# Nanobody design against an SH3 domain-containing protein from Streptomycetaceae

Target sequence: MNNLLRRAAMTAVAAAAAVGLAAEPALAATNPTWIGLSTSHGVGVYSNYYASSSKIAPDLFPANGASVEADCWVAGGYVGNDGDVWYHVTWIYLGTPSQTGFPQPANGWVFGPYVDGAAAFHNGTLPNCNA

Starting nanobody, numbered sequentially along the chain: QVQLVESGGGLVQPGGSLRLSCAASGFTFSILEMGWYRQAPGKQRELVARFFQGGSTDYADSVKGRFTISGDNAKNTVYLQMNSLKPEDTAVYYCNALAVPRGTRGGPEEYWGQGTQVTVSS

Modelled complex:
Amino acid sequence: MNNLLRRAAMTAVAAAAAVGLAAEPALAATNPTWIGLSTSHGVGVYSNYYASSSKIAPDLFPANGASVEADCWVAGGYVGNDGDVWYHVTWIYLGTPSQTGFPQPANGWVFGPYVDGAAAFHNGTLPNCNA
Amino acid sequence: QVQLVESGGGLVQPGGSLRLSCAASGFTFSILEMGWYRQAPGKQRELVARFFQGGSTDYADSVKGRFTISGDNAKNTVYLQMNSLKPEDTAVYYCNALAVPRGTRGGPEEYWGQGTQVTVSS
Repeated sequence: MNNLLRRAAMTAVAAAAAVGLAAEPALAATNPTWIGLSTSHGVGVYSNYYASSSKIAPDLFPANGASVEADCWVAGGYVGNDGDVWYHVTWIYLGTPSQTGFPQPANGWVFGPYVDGAAAFHNGTLPNCNA
Repeated sequence: QVQLVESGGGLVQPGGSLRLSCAASGFTFSILEMGWYRQAPGKQRELVARFFQGGSTDYADSVKGRFTISGDNAKNTVYLQMNSLKPEDTAVYYCNALAVPRGTRGGPEEYWGQGTQVTVSS
């Protein structure tokens, strides 16, 4: 069932379902876009927008051809001197070599400067998650 | 749907060169990777080269240094420059893409071209 990985929902609840509310199966409409990793950094995939957050997937590496689908950004925790821009990701692709070899759905956070130098934030491709 | 159209195959002598092209068309889509696989008679299909959305590339060991993949995500086209061709490069070469068509409810899907024959023989 490869193409059943995302579901439109009547209202609700990507993040809002966290409180155990009855999930309305609504998926908020956003402008998700696939972004290839184009820096020299490996990219952690985190449960929240801080580098101290738990990782929820294997690290993504540009040399492997990894990419993410992101739908919005937030100002989160700072990472060194590279800023505070984090992307919410709805899909990840580890690229090659990967045992899965296929993109996977996700609900997590990646540090934008390590993905594409935060280009998707700077050029307006991604909206603010809180807007 | 995404459609892949290969061109550039043919007959060439050992040591010669060919350039394959593959263009993706269809509705608006995002391409996560494009590449080339090949299948010789009686053998399994094998990876030749891939070009990823972020600009990185991947090559089979047997073609490193002889083949170069290039492309542009904005053009949805990849090229395979094949130099120093050997008889063992004889195969049907298939274009492959991992892509997400806009306006579908599904996620990423894999697409294949119909293939183009490359024959390296004197």

All structures and outcomes here are computational predictions, not measurements.

## Variant 1: R50->L/S56->A

Here R50->L/S56->A raises predicted binding over the starting design. In CDR2, A56 trades serine's hydrogen bond to the target P62 backbone for nonpolar contact with target A63. Position 50 stays peripheral: arginine grazes target Y93 and T96, leucine only T96. The pose shifts and binder Q53 loses its packing against target W34, so the gain is hard to assign. This variant becomes the current lead.

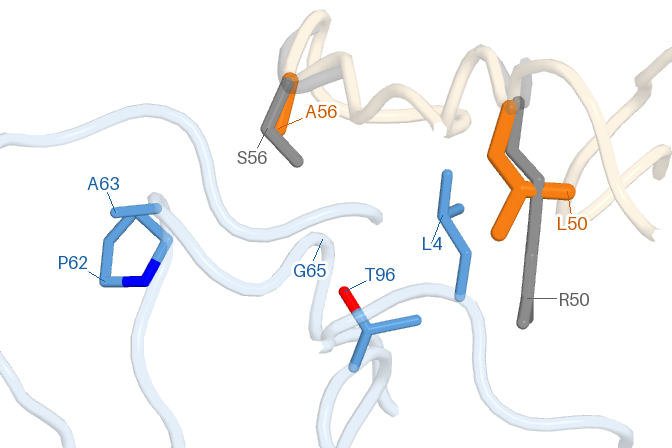
R50->L/S56->A near target P62, A63 and T96, with old side chains gray, new ones orange and target residues blue. Throughout, dashed lines are the polar contacts of just the one model drawn; a bond that most other predictions lack is treated as absent in the text.

## Variant 2: S30->M/E33->Y

S30->M/E33->Y in the binder, compared with the current lead, produces much looser predicted binding. The complex cannot be placed reliably. In the lead's CDR1, S30 rests against target W34, while E33 forms a salt bridge with target R7 and a hydrogen bond to target Y93. Tyrosine gives up that charge, and both replacements add bulk, either of which could hurt.

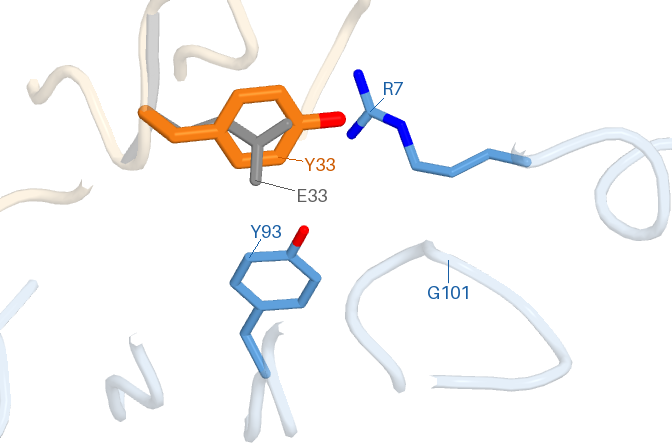
E33->Y on the lead's pose, with target R7 and Y93.

## Variant 3: S30->T/L32->F

With S30->T/L32->F in place, the binder is predicted to fall far short of the current lead. Both original CDR1 residues lie against target W34. Threonine adds a methyl group and phenylalanine a rigid ring, which may crowd the tryptophan, although no dependable pose emerges to confirm this.

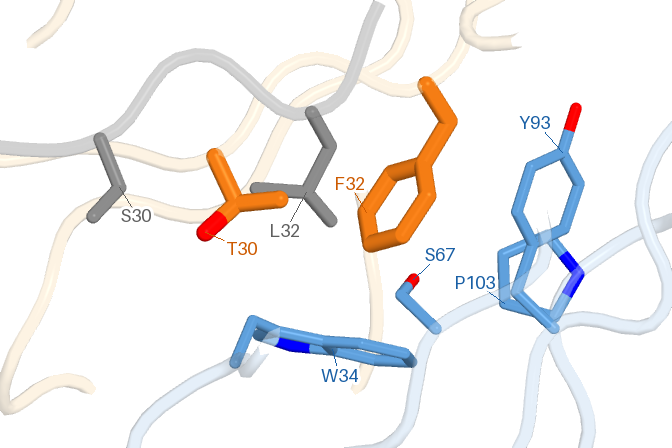
S30->T/L32->F near target W34 and Y93.

## Variant 4: Q53->H/L98->G

Here Q53->H/L98->G sharply lowers predicted binding and leaves the pose uncertain. Binder Q53 normally hydrogen-bonds to the target W34 backbone and contacts target I35 and G36. In CDR3, L98 nestles against target Y93, F102 and P103. Glycine removes that hydrophobic side chain entirely, a plausible cause, though histidine may contribute.

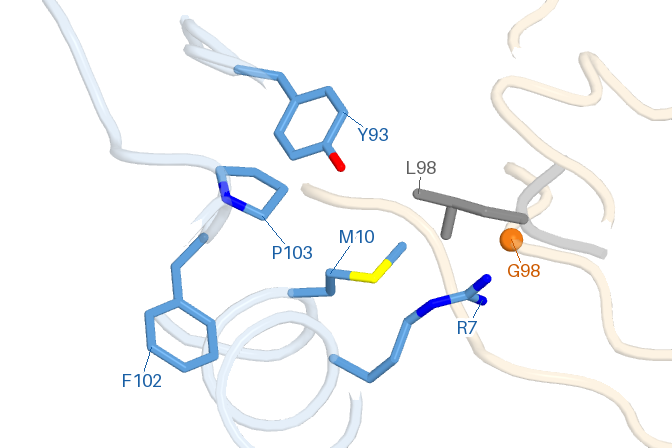
L98->G beside target Y93, F102 and P103.

## Variant 5: F52->H/N96->D

F52->H/N96->D gives far weaker predicted binding than the current lead, without a trustworthy pose. Binder F52 covers target G65, Y93 and T96, and histidine offers a smaller, more polar ring. Binder N96 hydrogen-bonds to target R7. Aspartate might seem a good partner for arginine, but any benefit fails to rescue the pair.

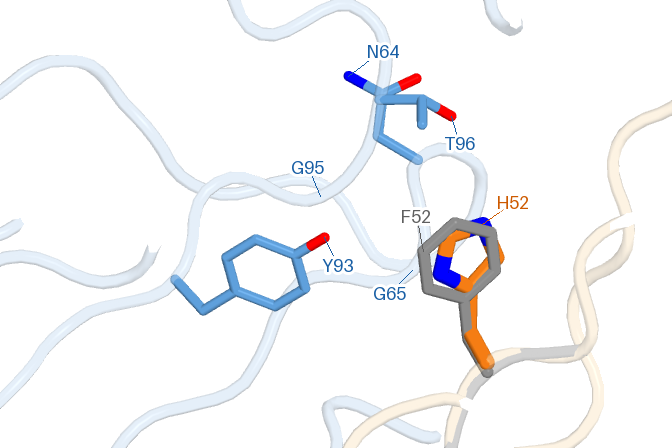
F52->H on the lead's pose, with target G65, Y93 and T96.

## Variant 6: L50->R/P108->V

With L50->R/P108->V in place, the binder is expected to underperform the current lead badly. Its placement is unresolved. L50 only brushes target T96, whereas binder P108 sits against target W34, W91 and P103. Since the starting design accommodates R50, suspicion falls on losing proline, whose ring suits aromatic surfaces and stiffens CDR3.

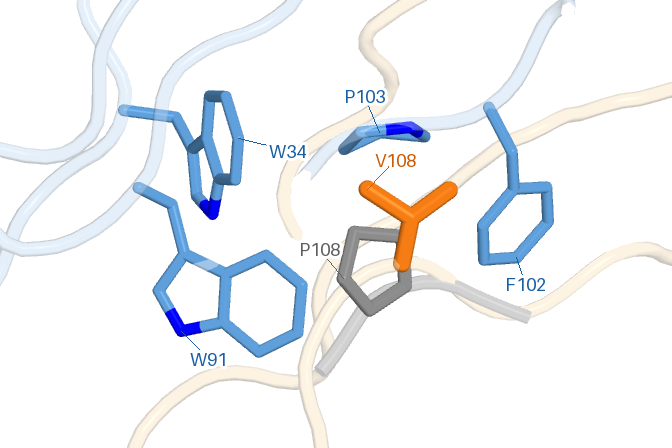
P108->V on the lead's pose, with target W34, W91 and P103.

## Variant 7: S30->V/E33->D/L50->R/P101->R

Here S30->V/E33->D/L50->R/P101->R improves predicted binding. The shorter D33 keeps the hydrogen bond to target Y93 but, in this model, loses the packing there and the salt bridge to target R7. V30 touches target W34 more lightly than serine does, R50 skims target Y93, T96 and S98, and position 101 makes no consistent contact before or after.

The pose shifts, bringing binder E110 against target R6, but the contacts do not clearly explain the gain. All four replacements join A56 in the current lead.

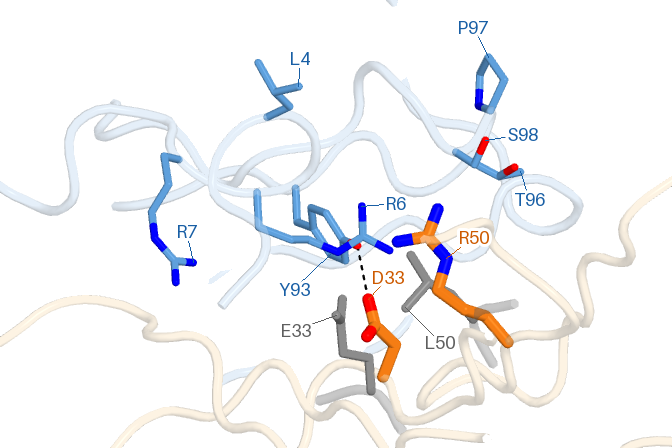
E33->D/L50->R near target R7, Y93, T96 and S98.

## Variant 8: L32->F/R50->N

L32->F/R50->N produces much looser predicted binding than the current lead, and no reliable pose. Binder L32 now contacts both target W34 and Y93, while R50 meets the target only lightly. Phenylalanine at 32 also appears in variant 3, which suggests that its ring fits poorly beside these aromatics.

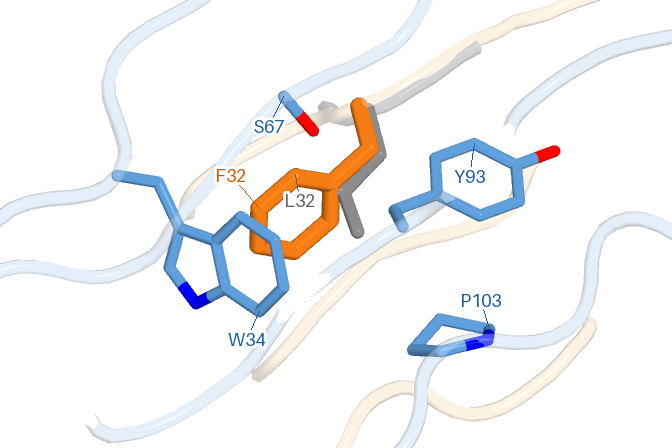
L32->F on the lead's pose, with target W34 and Y93.

## Variant 9: V30->L/L32->M/D33->M/R50->E

With V30->L/L32->M/D33->M/R50->E in place, predicted binding falls far below the current lead's. The binder has no well-defined position. Methionine at 33 cannot reproduce aspartate's hydrogen bond to target Y93. The other replacements reshape the side chains facing target W34 and reverse a charge near target T96, so no single cause stands out.

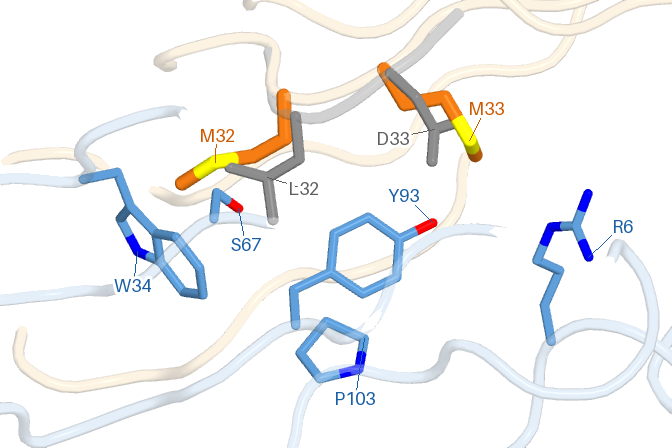
L32->M/D33->M on the lead's pose, with target W34 and Y93.

## Variant 10: L32->V/E109->N

Here L32->V/E109->N greatly reduces predicted binding, and the pose becomes doubtful. Binder E109 has no persistent target contact, which points toward position 32. Valine is hydrophobic but shorter than leucine, and may not reach both target W34 and Y93. An indirect effect on CDR3 remains possible.

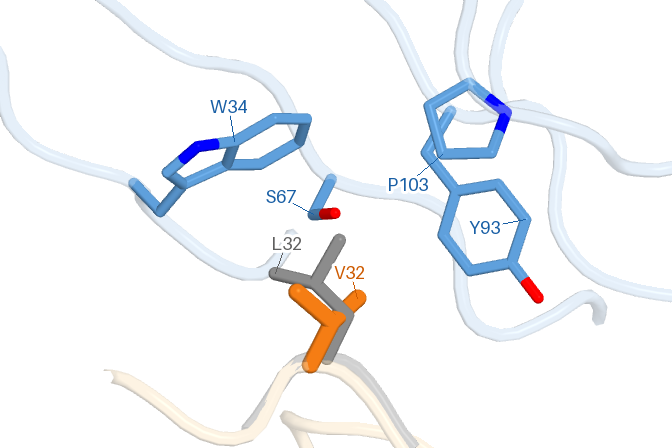
L32->V on the lead's pose, with target W34 and Y93.

## Variant 11: L32->Y/R105->L

L32->Y/R105->L yields far weaker predicted binding than the current lead, with no convincing pose. Binder R105 merely grazes target L27, so it has little direct contact to lose. Tyrosine puts a large ring where leucine meets target W34 and Y93, suggesting again that shape matters at 32.

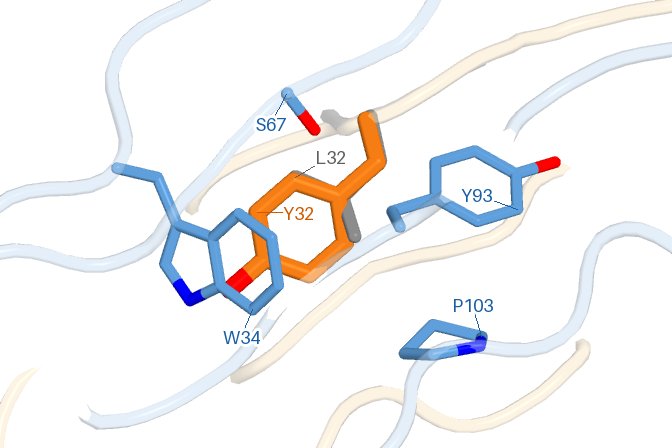
L32->Y on the lead's pose, with target W34 and Y93.

## Variant 12: V30->T/L32->P/R50->I/L98->F

With V30->T/L32->P/R50->I/L98->F in place, the binder is predicted to trail the current lead widely. No arrangement is well supported. Positions 30 and 50 make only light contacts, but both replaced leucines lie against target Y93. Proline may distort CDR1, and phenylalanine may crowd target Y93 and P103.

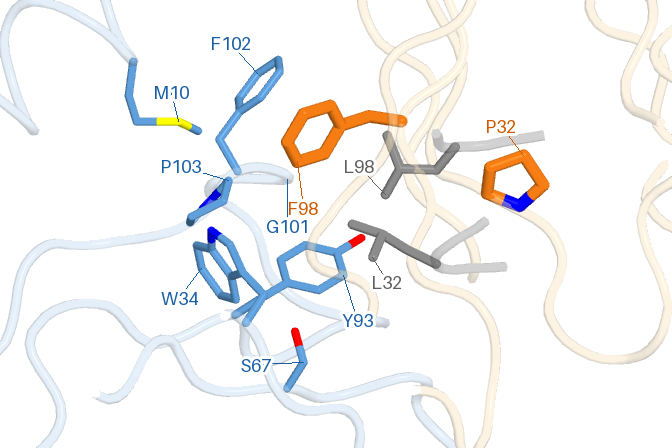
L32->P/L98->F near target W34, Y93 and P103.

## Variant 13: Q53->L/G107->E

Here Q53->L/G107->E strengthens predicted binding. L53 exchanges glutamine's hydrogen bond to the target W34 backbone for packing along target W34, I35 and G36. E107 lies against target W91, which glycine scarcely reaches, probably using the nonpolar stem of its side chain.

The pose shifts and binder P108 leaves target W34. The added packing plausibly outweighs the losses, though neither replacement is tested alone. Both enter the current lead.

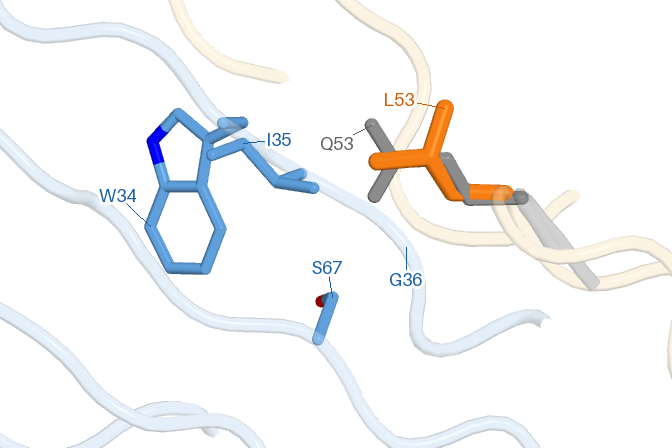
Q53->L beside target W34, I35 and G36.

## Variant 14: L32->T/F52->N/G103->H/P108->R

L32->T/F52->N/G103->H/P108->R produces much looser predicted binding than the current lead, and the pose is indeterminate. Binder G103 makes no lasting contact, but the other replacements put polar groups at nonpolar contacts. L32 meets target W34 and Y93, F52 spans target G65, Y93, G95 and T96, and P108 meets target W91, F102 and P103. Disrupting any of these could account for the drop.

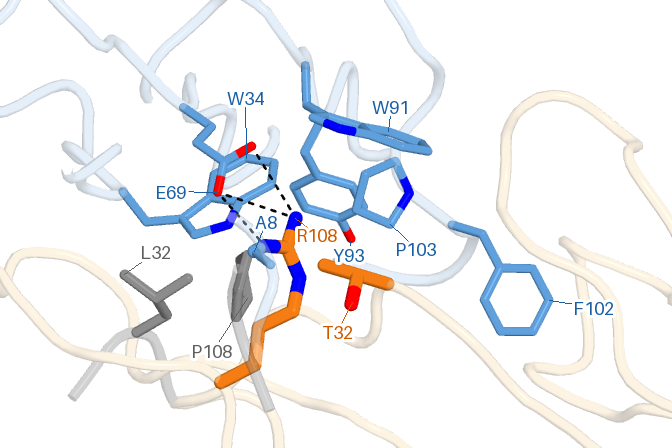
L32->T/P108->R near target W34, W91, Y93, F102 and P103.

## Variant 15: L98->M/V100->L

With L98->M/V100->L in place, the binder is predicted to underperform the current lead. M98 retains target F102 and P103 and reaches target R6, but loses target Y93. L100 contacts target W34 just as valine does, and binder V30 gains packing there too. The lost Y93 contact may outweigh these additions.

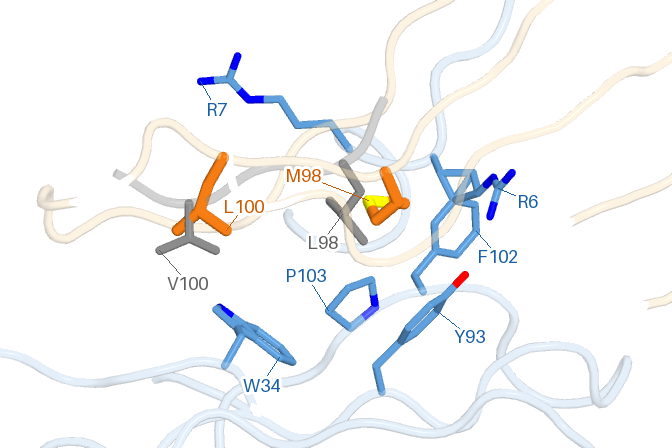
L98->M/V100->L near target R6, W34, Y93, F102 and P103.

## What this target wants from a binder

The best design is variant 13, predicted to bind far better than the start. It carries S30->V/E33->D/Q53->L/S56->A/P101->R/G107->E.

Final sequence: QVQLVESGGGLVQPGGSLRLSCAASGFTFVILDMGWYRQAPGKQRELVARFFLGGATDYADSVKGRFTISGDNAKNTVYLQMNSLKPEDTAVYYCNALAVRRGTRGEPEEYWGQGTQVTVSS

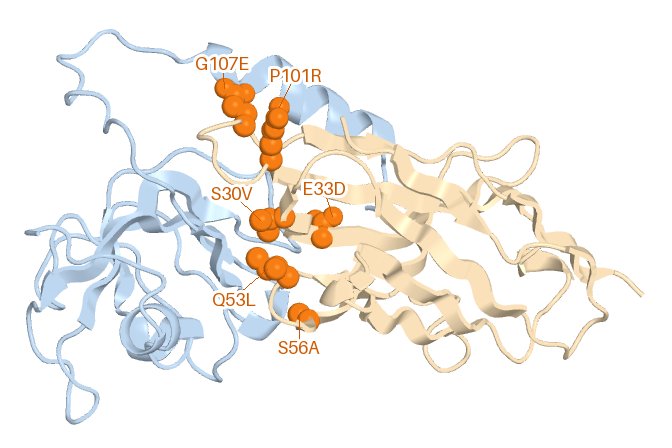
The whole final complex, with the target pale blue, the binder pale orange and side chains that differ from the start as orange spheres.

The predictions favor nonpolar side chains fitted to the target's exposed aromatics. Binder L32, L53 and V100 gather around target W34, and L32, F52 and L98 around target Y93. Binder P108 and L98 cover target F102 and P103, while P108 and E107 meet target W91. A small alanine at binder 56 suits target A63.

Polar partners complete the modelled interface. In the final model, binder D33 hydrogen-bonds to target Y93 and, like E110, forms a salt bridge with target R7, which also hydrogen-bonds to binder N96. Binder R50 and D58 hydrogen-bond to target T96, although R50 brings a like charge close to target R7.

The predictions favor keeping L32, F52, L98, P108 and an acid at 33, with the caution that each is only ever replaced alongside other residues. They argue against larger, smaller or polar substitutes for L32, polar residues at 52, glycine, phenylalanine or methionine at 98, and any loss of proline at 108.